# Designing a minibinder against a DUF1232 protein

The target is a DUF1232 domain-containing protein from Anaerolineae, possibly a single domain of it.

Target sequence: MGSTETRDAEFYRKLRKTVKIWAGGEQSRANQYLDFILAGPDLFMLLSRLSRDERVSRENRAKLAGAAAYFISPLDLIPELLLGPPGLVDDIALSALVLHDVLESTDPAIVREHWEGSTDILELIRRILAVADVMVGGPIWRQLIAAARRFAPSS

The site combines a helical stretch from Glu59 to Phe71, the loop from Ser73 to Leu77, and helical surfaces around Asp91 and Trp141. It mixes nonpolar patches with charged side chains.

The 92-residue binder meets it mainly through its second and third helices, and starts as: QKEIKKKLAEALKKAVEVAIKNIPSGYGKKVADFGKLIAKFLSSDDKSLRKIGLLLFERAYRIAMKVISDEEAKKKLRKLQKEAIKYFKKLQ

Predicted structure:
Amino acid sequence: MGSTETRDAEFYRKLRKTVKIWAGGEQSRANQYLDFILAGPDLFMLLSRLSRDERVSRENRAKLAGAAAYFISPLDLIPELLLGPPGLVDDIALSALVLHDVLESTDPAIVREHWEGSTDILELIRRILAVADVMVGGPIWRQLIAAARRFAPSS
Amino acid sequence: QKEIKKKLAEALKKAVEVAIKNIPSGYGKKVADFGKLIAKFLSSDDKSLRKIGLLLFERAYRIAMKVISDEEAKKKLRKLQKEAIKYFKKLQ
Repeated sequence: MGSTETRDAEFYRKLRKTVKIWAGGEQSRANQYLDFILAGPDLFMLLSRLSRDERVSRENRAKLAGAAAYFISPLDLIPELLLGPPGLVDDIALSALVLHDVLESTDPAIVREHWEGSTDILELIRRILAVADVMVGGPIWRQLIAAARRFAPSS
Repeated sequence: QKEIKKKLAEALKKAVEVAIKNIPSGYGKKVADFGKLIAKFLSSDDKSLRKIGLLLFERAYRIAMKVISDEEAKKKLRKLQKEAIKYFKKLQ
């Protein structure tokens, strides 16, 4: 296991513990994105695993690695300032955007192979993307989500 | 495009320098390393990677604005963040 792989596994363990503790608290029950936040650790691990799968194109692996880095960045920078699990909504939105993009050129079976969450990953991605524009906070974020939706087919 | 990428990189470098000077002691290396990651993504020819780089930069910016108390440093960071967004839009 490489140093990045070891670091990601350690982050996953910490994130899963943090989300589990938060889920047992009173404020978690009022959060309308509870189910998405509960999936956050598994989404991170999916990004990490796919970023190292050679069946995924080099360009897509870079996007996946970037989304994983986005996830880990608050802990790496200033851990005492983590906003807790509600702050994961941006990370979850980015994960769905990147996974959606990757799925345009990657066999869904490969994605499912790495997914360890309890829900169907393709359905989860769809549900997150349906609310991403109201779930995330920053104006840069809203511009990037709007651009991503303009590439999605509709009729 | 080469000149705009250079200006974006300079805005990022200046923002990292301001952050290192004003964030609590002991985080300088982590901030510098994260700045290098942002620079790698923002310098890419791939639009999607540049978008991820901007998101990484924006997250670092928001964290910095929460922890920095020096109002002049915050003014510098806000100006640099606006410059970075301006140059990013020109690359699109």

All structures and binding outcomes here come from computer prediction, with no laboratory measurement behind them. Each design mutates the incumbent, the best design so far, and is compared with it. Residues belong to the binder unless identified as the target's.

## Lys30 to Ser, Arg59 to Glu

Lys30 grazes the target's loop. Arg59, on helix 3, forms a salt bridge with target Asp91, hydrogen-bonds to the backbone of target Tyr70, and lies against that residue and target Pro74.

This design is expected to be a much weaker binder, and no reliable complex emerges. Glutamate would put a negative charge beside target Asp91, a likely source of repulsion.

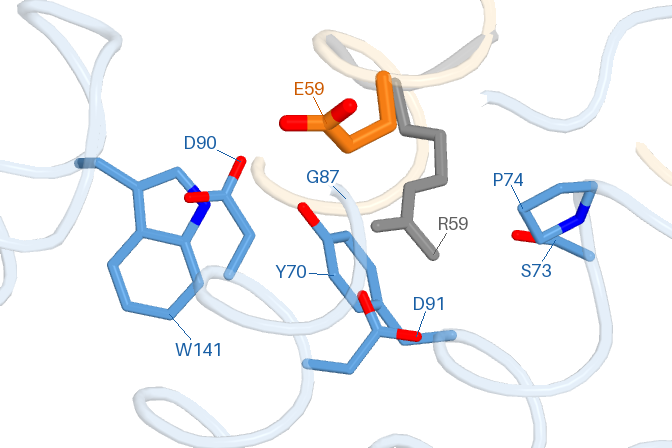
Arg59 to Glu near target Tyr70 and Asp91, overlaid on the incumbent's pose, with the old side chain gray, the new one orange and target residues blue. The close-ups each come from a single predicted structure, whose polar contacts are dashed; a bond that most other predictions lack is treated as absent in the text.

## Ile23 to Met, Tyr27 to Asn, Arg59 to Trp, Ile85 to Phe

Ile23 brushes target Ile78, while Tyr27 covers target Leu77 to Pro79 and hydrogen-bonds to target Glu80. Arg59 pairs with target Asp91, and Ile85 touches target Ile140.

The predicted effect is strongly negative, leaving the binding geometry uncertain. Tryptophan adds bulk and cannot form the salt bridge, though any of the four mutations could contribute.

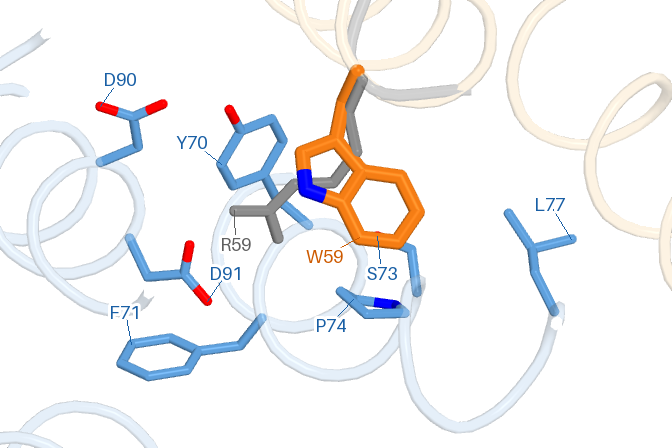
Arg59 to Trp, overlaid near target Tyr70, Pro74 and Asp91.

## Leu49 to Gln, Leu54 to Val, Arg59 to Ile, Lys66 to Leu

Leu49 rests on target Ala62 and Lys63, and Leu54 on target Ile140. Arg59 holds its salt bridge, and Lys66 skims target Leu83.

A far weaker binder is expected, with no dependable placement. Isoleucine offers neither charge nor a side-chain hydrogen bond, which may compound the loss of two nonpolar leucines.

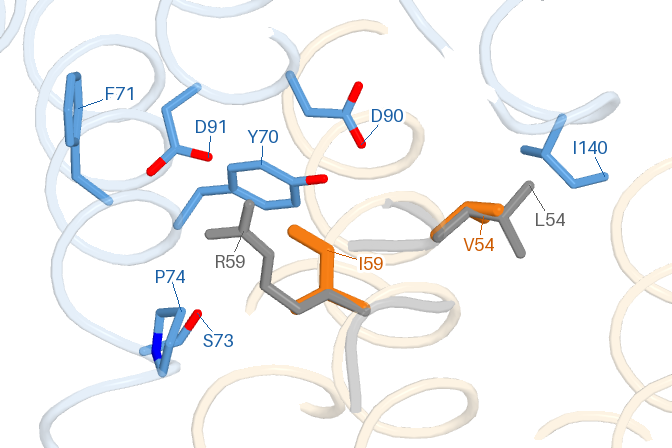
Arg59 to Ile and Leu54 to Val, overlaid near target Tyr70, Asp91 and Ile140.

## Lys30 to His, Leu54 to Met, Arg59 to Tyr, Lys89 to Val

Both lysines are peripheral, with Lys89 just reaching target Gln143. Leu54 contacts target Ile140, and Arg59 links target Tyr70 and Asp91.

The predicted effect is sharply negative, and the complex is unresolved. Tyrosine can donate a hydrogen bond, but probably cannot replace a positive charge.

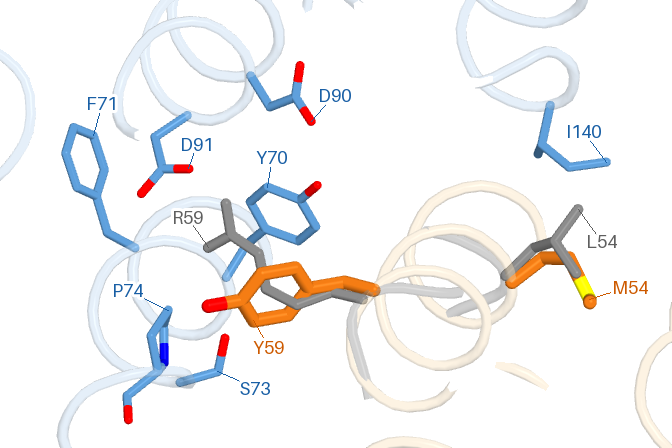
Arg59 to Tyr and Leu54 to Met, overlaid near target Tyr70, Asp91 and Ile140.

## Asp46 to Glu, Leu56 to Ile, Arg59 to His, Arg62 to Glu

Asp46 sits lightly against target Glu59 and Lys63, and Leu56 meets target Tyr70. Arg59 and Arg62 pair with target Asp91 and Asp90, respectively.

This variant is expected to bind far more weakly and finds no convincing pose. Histidine is short and mostly neutral, and glutamate reverses a charge, so both salt bridges are probably forfeited.

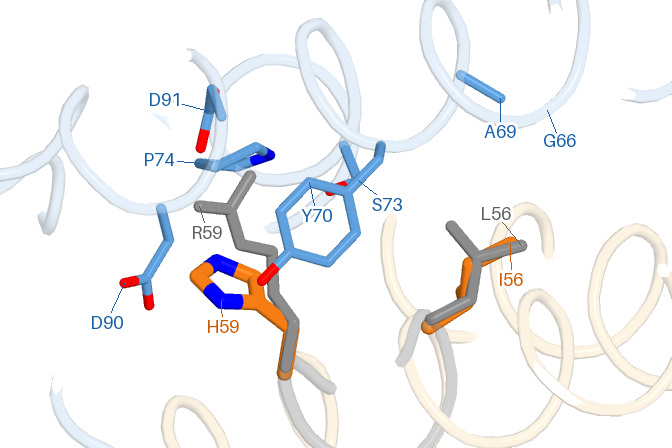
Arg59 to His and Leu56 to Ile, overlaid near target Tyr70 and Asp91.

## Tyr27 to Trp, Lys51 to Ala, Leu55 to Tyr, Leu56 to Lys

Tyr27 lies on the target's loop, and Lys51 on target Leu144. Leu55 nestles among target Tyr70, Leu94, Trp141 and Leu144, with Leu56 also against that tyrosine.

The predicted effect is large and negative, without a trustworthy complex. Adding a bulky ring and a charge to this nonpolar patch may disrupt its fit.

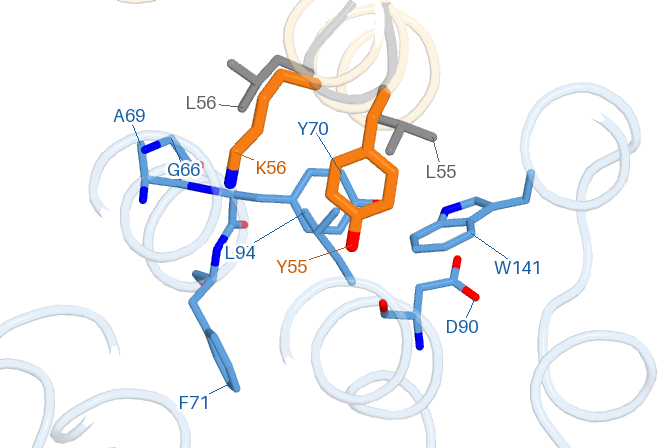
Leu55 to Tyr and Leu56 to Lys, overlaid near target Tyr70, Leu94 and Trp141.

## Leu55 to Asn, Ile63 to Leu, Lys66 to Glu

Leu55 occupies the target's hydrophobic patch, Ile63 touches target Ile78, and Lys66 is marginal.

The result is expected to be a much weaker binder, its position undetermined. Asparagine is a plausible culprit, since burying an amide without hydrogen-bond partners is costly.

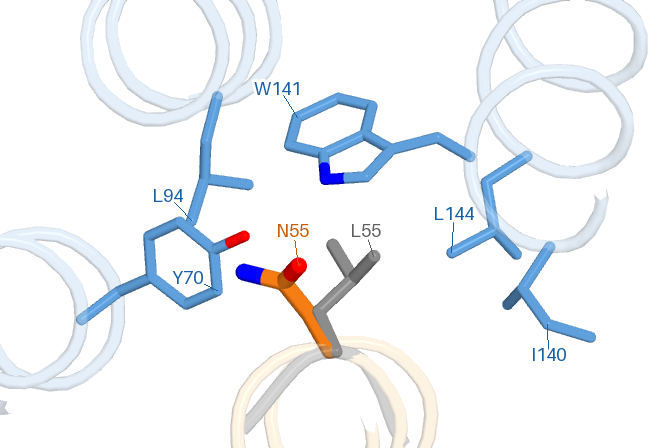
Leu55 to Asn, overlaid near target Tyr70, Leu94, Trp141 and Leu144.

## Val31 to Phe, Phe34 to Ile, Leu49 to Tyr, Ile85 to Leu

Val31 grazes target Leu77, which Phe34 covers along with target Ser73. Leu49 contacts target Ala62 and Lys63, and Ile85 meets target Ile140.

The predicted effect is heavily negative, and no credible pose remains. All four replacements are largely hydrophobic, suggesting that shape matters as well.

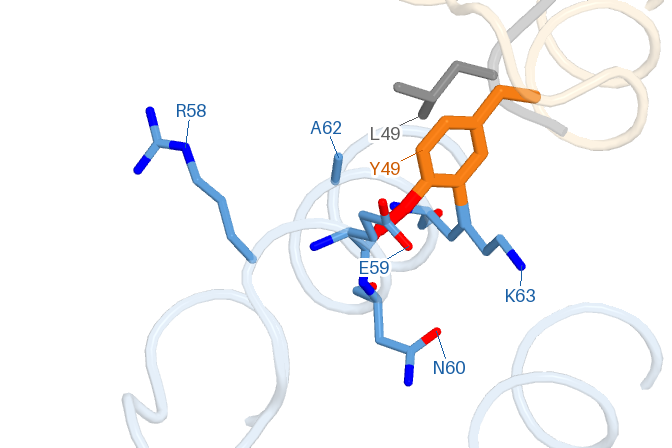
Leu49 to Tyr beside target Glu59, Ala62 and Lys63.

## Ala60 to Leu, Val67 to Ala

Both sit on helix 3. Ala60 has no consistent target contact, whereas Val67 leans on target Ile78 and Leu81.

This design is expected to be a much stronger binder and becomes the incumbent. Leu60 just reaches target Leu77, and Ala67 only brushes the valine's partners. Such faint contacts do not explain the gain; better packing or stability within the binder might.

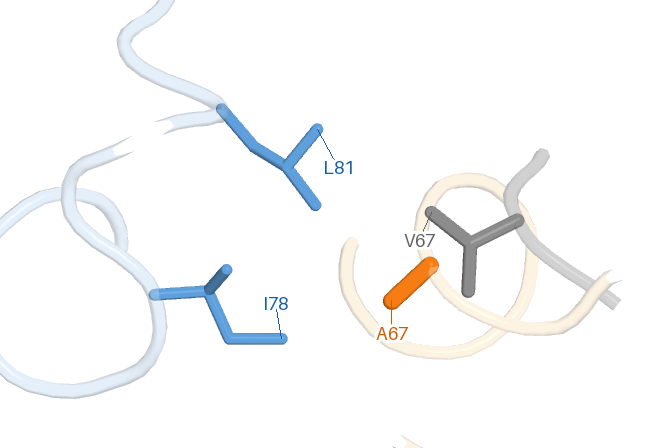
Val67 to Ala beside target Ile78 and Leu81.

## Tyr27 to Lys, Leu37 to Met, Ser48 to Thr, Ile63 to Gln

Tyr27 and Ile63 both lie against target Leu77 and Ile78. Leu37 barely reaches target Ala69, and Ser48 skims target Lys63 and Asp101.

The predicted effect is positive, and all four mutations carry forward. Met37 and Thr48 settle against target Ala69 and Lys63, respectively, and Gln63 meets target Ser73, Pro74 and Leu77. Lys27 merely grazes target Asp76. New salt bridges join Lys30 to target Asp76 and Asp46 to target Lys63. Together, these gains may outweigh the lost tyrosine contacts.

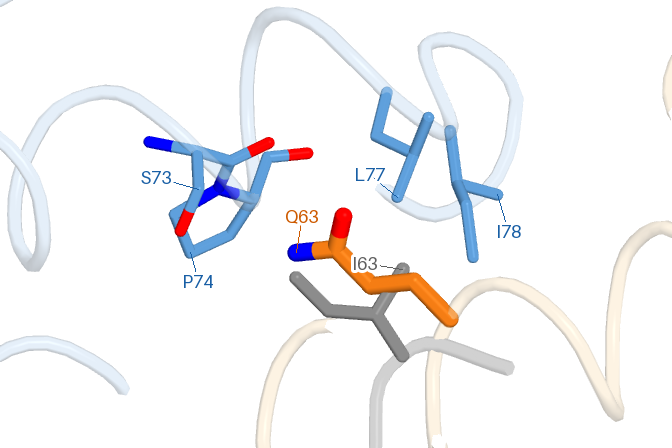
Ile63 to Gln near target Ser73, Pro74 and Leu77.

## Phe34 to Ile, Phe41 to Val, Leu56 to Pro, Lys66 to Ser

Phe34, Phe41 and Leu56 together cover target Ala62, Gly66, Ala69 and Tyr70. Lys66 makes no lasting contact.

A far weaker binder is expected, with no reliable docking. Proline probably distorts helix 3, while losing both rings would leave the target's small residues less covered.

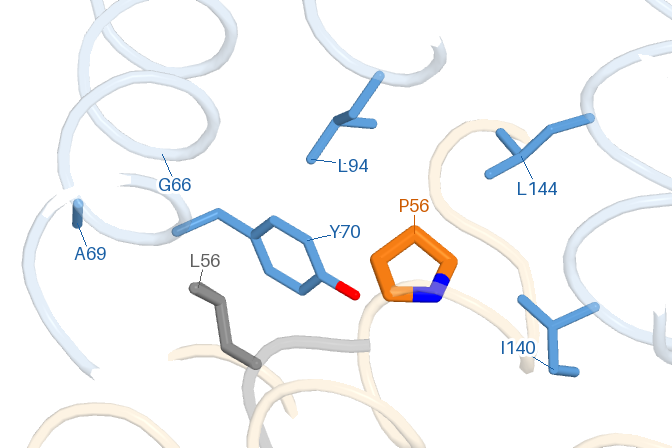
Leu56 to Pro, overlaid near target Gly66, Ala69 and Tyr70.

## Lys27 to Arg, Lys30 to His, Ile52 to Trp, Lys66 to His

Lys27 brushes target Asp76, with which Lys30 forms a salt bridge. Ile52 fits against target Lys63 and Gly66, and Lys66 remains clear of the target.

The predicted effect is strongly negative, and the pose becomes uncertain. Tryptophan may be too large so near the target's backbone, and His30 probably loses the salt bridge.

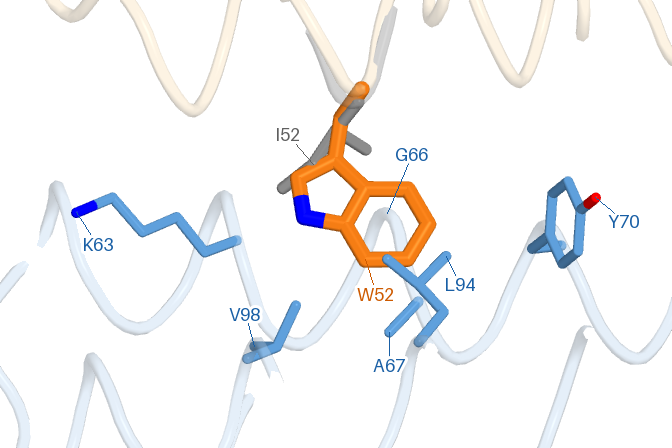
Ile52 to Trp, overlaid near target Lys63, Gly66 and Tyr70.

## Leu55 to Trp, Leu56 to Arg, Gln63 to Leu

Leu55 contacts target Tyr70, Ile140 and Trp141, and Leu56 contacts target Ala69 and Tyr70. Gln63 lies along the target's loop.

This combination is expected to bind much more weakly and yields no credible complex. Extra bulk and charge at the two central leucines are again plausible causes.

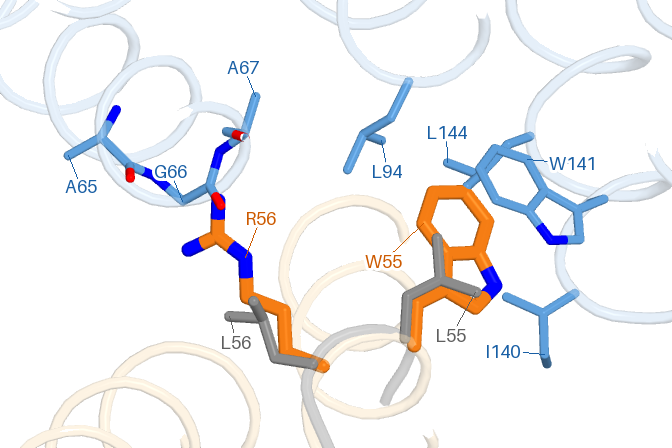
Leu55 to Trp and Leu56 to Arg, overlaid near target Gly66, Leu94 and Trp141.

## Ala32 to Lys, Ile52 to Val, Arg59 to Lys

Ala32 has no stable target contact. Ile52 touches target Lys63 and Gly66, and Arg59 still links target Tyr70 and Asp91.

The predicted effect is large and negative. Lys59 keeps both the backbone hydrogen bond and the salt bridge, but Val52 no longer reaches target Lys63, and Leu55 loses target Ile140. Looser packing may be responsible, although Lys32, still away from the target, could disturb the binder's fold.

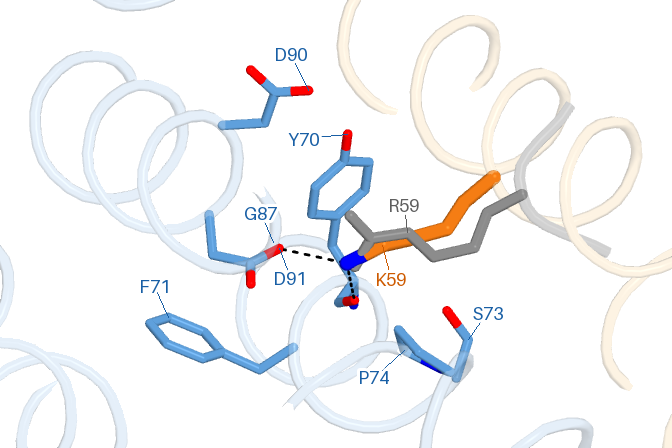
Arg59 to Lys beside target Tyr70, Pro74 and Asp91.

## Lys27 to Leu, Glu58 to Leu, Arg59 to Lys

Lys27 grazes target Asp76, Glu58 now makes no persistent contact, and Arg59 retains its two polar links.

This design is expected to be a stronger binder, making it the new incumbent. Leu27 finds a nonpolar partner in target Leu75, while Leu58 stays off the interface. Lys59 preserves both links, and Arg62 gains a hydrogen bond to target Tyr70. No single mutation can be credited, but lysine at 59 appears tolerated, so it probably does not explain the previous result alone.

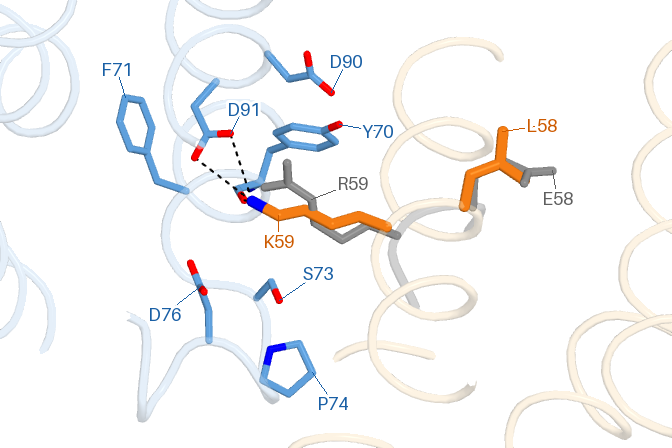
Arg59 to Lys and Glu58 to Leu near target Tyr70, Ser73 and Asp91.

## Lys51 to Leu, Leu54 to Phe, Leu55 to Tyr, Leu56 to Ile

Lys51, Leu54 and Leu55 all contact target Ile140, with Lys51 also on target Gln143 and Leu144. Leu56 covers target Ala69 and Tyr70.

The predicted effect is sharply negative. Tyr55 makes extensive contacts, including a hydrogen bond to the backbone of target Ile145, while Leu51 moves to target Ala148 and Phe54 to target Leu144. However, all three leave target Ile140, as does Phe88, and Ile56 loses target Ala69. The new contacts apparently fail to compensate.

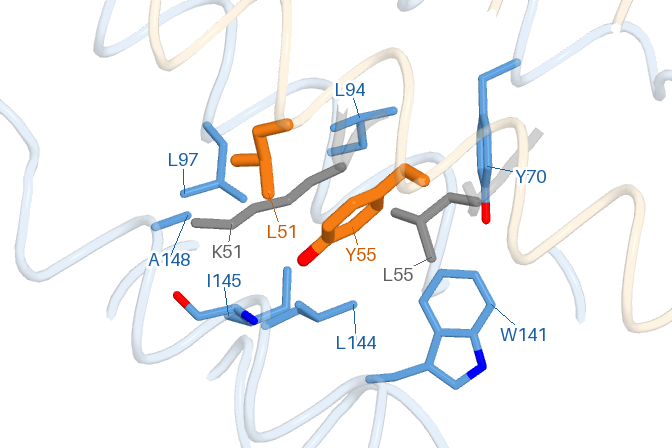
Leu55 to Tyr and Lys51 to Leu near target Tyr70, Trp141, Ile145 and Ala148.

## Phe34 to Arg, Lys51 to Tyr, Ile52 to Arg

Phe34 spans target Ala69, Ser73 and Pro74. Lys51 lies along the target's Ile140 helix, and Ile52 against target Lys63 and Gly66.

A much weaker binder is expected. The pose shifts, with Tyr51 reaching target Lys63, Ala148 and Phe151, and both arginines making only glancing contact. Leu27, Met37 and Phe41 also lose contacts. Charged side chains probably suit these two close-packed positions poorly.

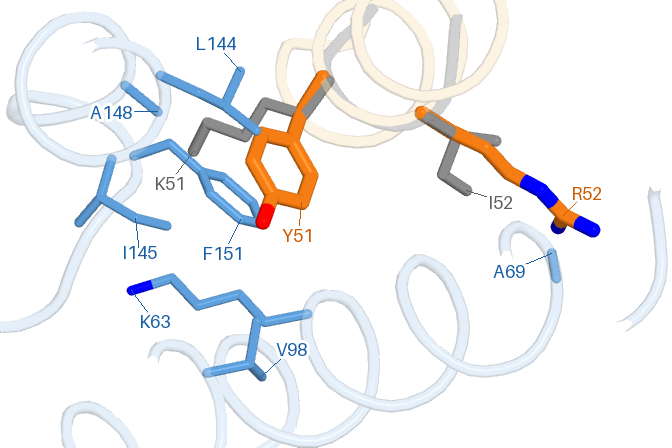
Lys51 to Tyr and Ile52 to Arg near target Lys63, Ala69 and Phe151, with the incumbent overlaid on the new pose.

## Leu49 to Ile, Lys59 to Arg, Gln63 to Glu, Gln92 to Ser

Leu49 touches target Ala62 and Lys63, and Lys59 links target Tyr70 and Asp91. Gln63 and Gln92 hydrogen-bond to target Ser73 and Gln143, respectively.

The predicted effect is negative. Arg59 keeps both links, and Glu63 even adds a hydrogen bond to the backbone of target Leu75. Yet Ile49 loses target Ala62, and Ser92 makes no lasting contact. Those losses, or the added negative charge near an acidic loop, could account for the decline.

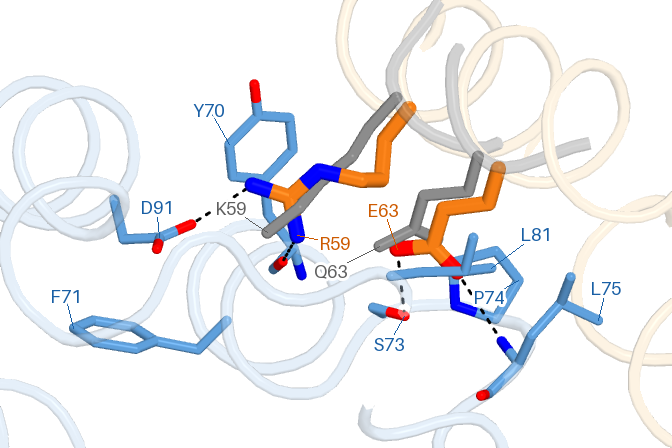
Gln63 to Glu and Lys59 to Arg near target Ser73, Leu75 and Asp91.

## What this target wants from a binder

The best design carries Leu27, Met37, Thr48, Leu58, Lys59, Leu60, Gln63 and Ala67. It is expected to be a much stronger binder than the start, and its interface is modelled with confidence.

Final sequence: QKEIKKKLAEALKKAVEVAIKNIPSGLGKKVADFGKMIAKFLSSDDKTLRKIGLLLFLKLYRQAMKAISDEEAKKKLRKLQKEAIKYFKKLQ

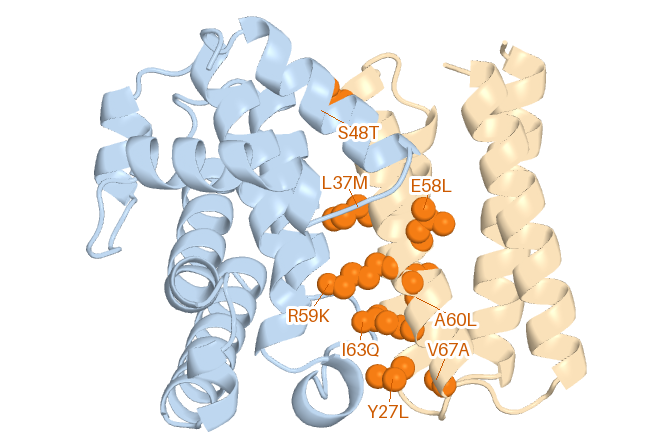
The final complex, with the target pale blue, the binder pale orange and mutated side chains as orange spheres.

The predictions favor a hydrophobic center on helix 3. Leu49 and Ile52 follow the target's helix from Ala62 to Gly66, Leu55 and Leu56 flank target Tyr70, and Lys51 and Leu54 cover target Ile140. On helix 2, Phe34, Met37 and Phe41 supply large nonpolar side chains opposite the target's small residues.

At position 59 they favor a long, positive side chain, lysine or arginine, that reaches both target Asp91 and the target's Tyr70 backbone. Along the target's loop, the preferred combination has nonpolar Leu27 and a neutral hydrogen-bonding Gln63. Leu60 with Ala67 gives the largest predicted gain, despite little direct contact.

The predictions argue against removing the charge at 59, placing bulky or polar groups at 52 and 55, putting charge or proline at 56, and replacing Phe34. Because every design combines mutations, these preferences are inferred from patterns rather than isolated tests.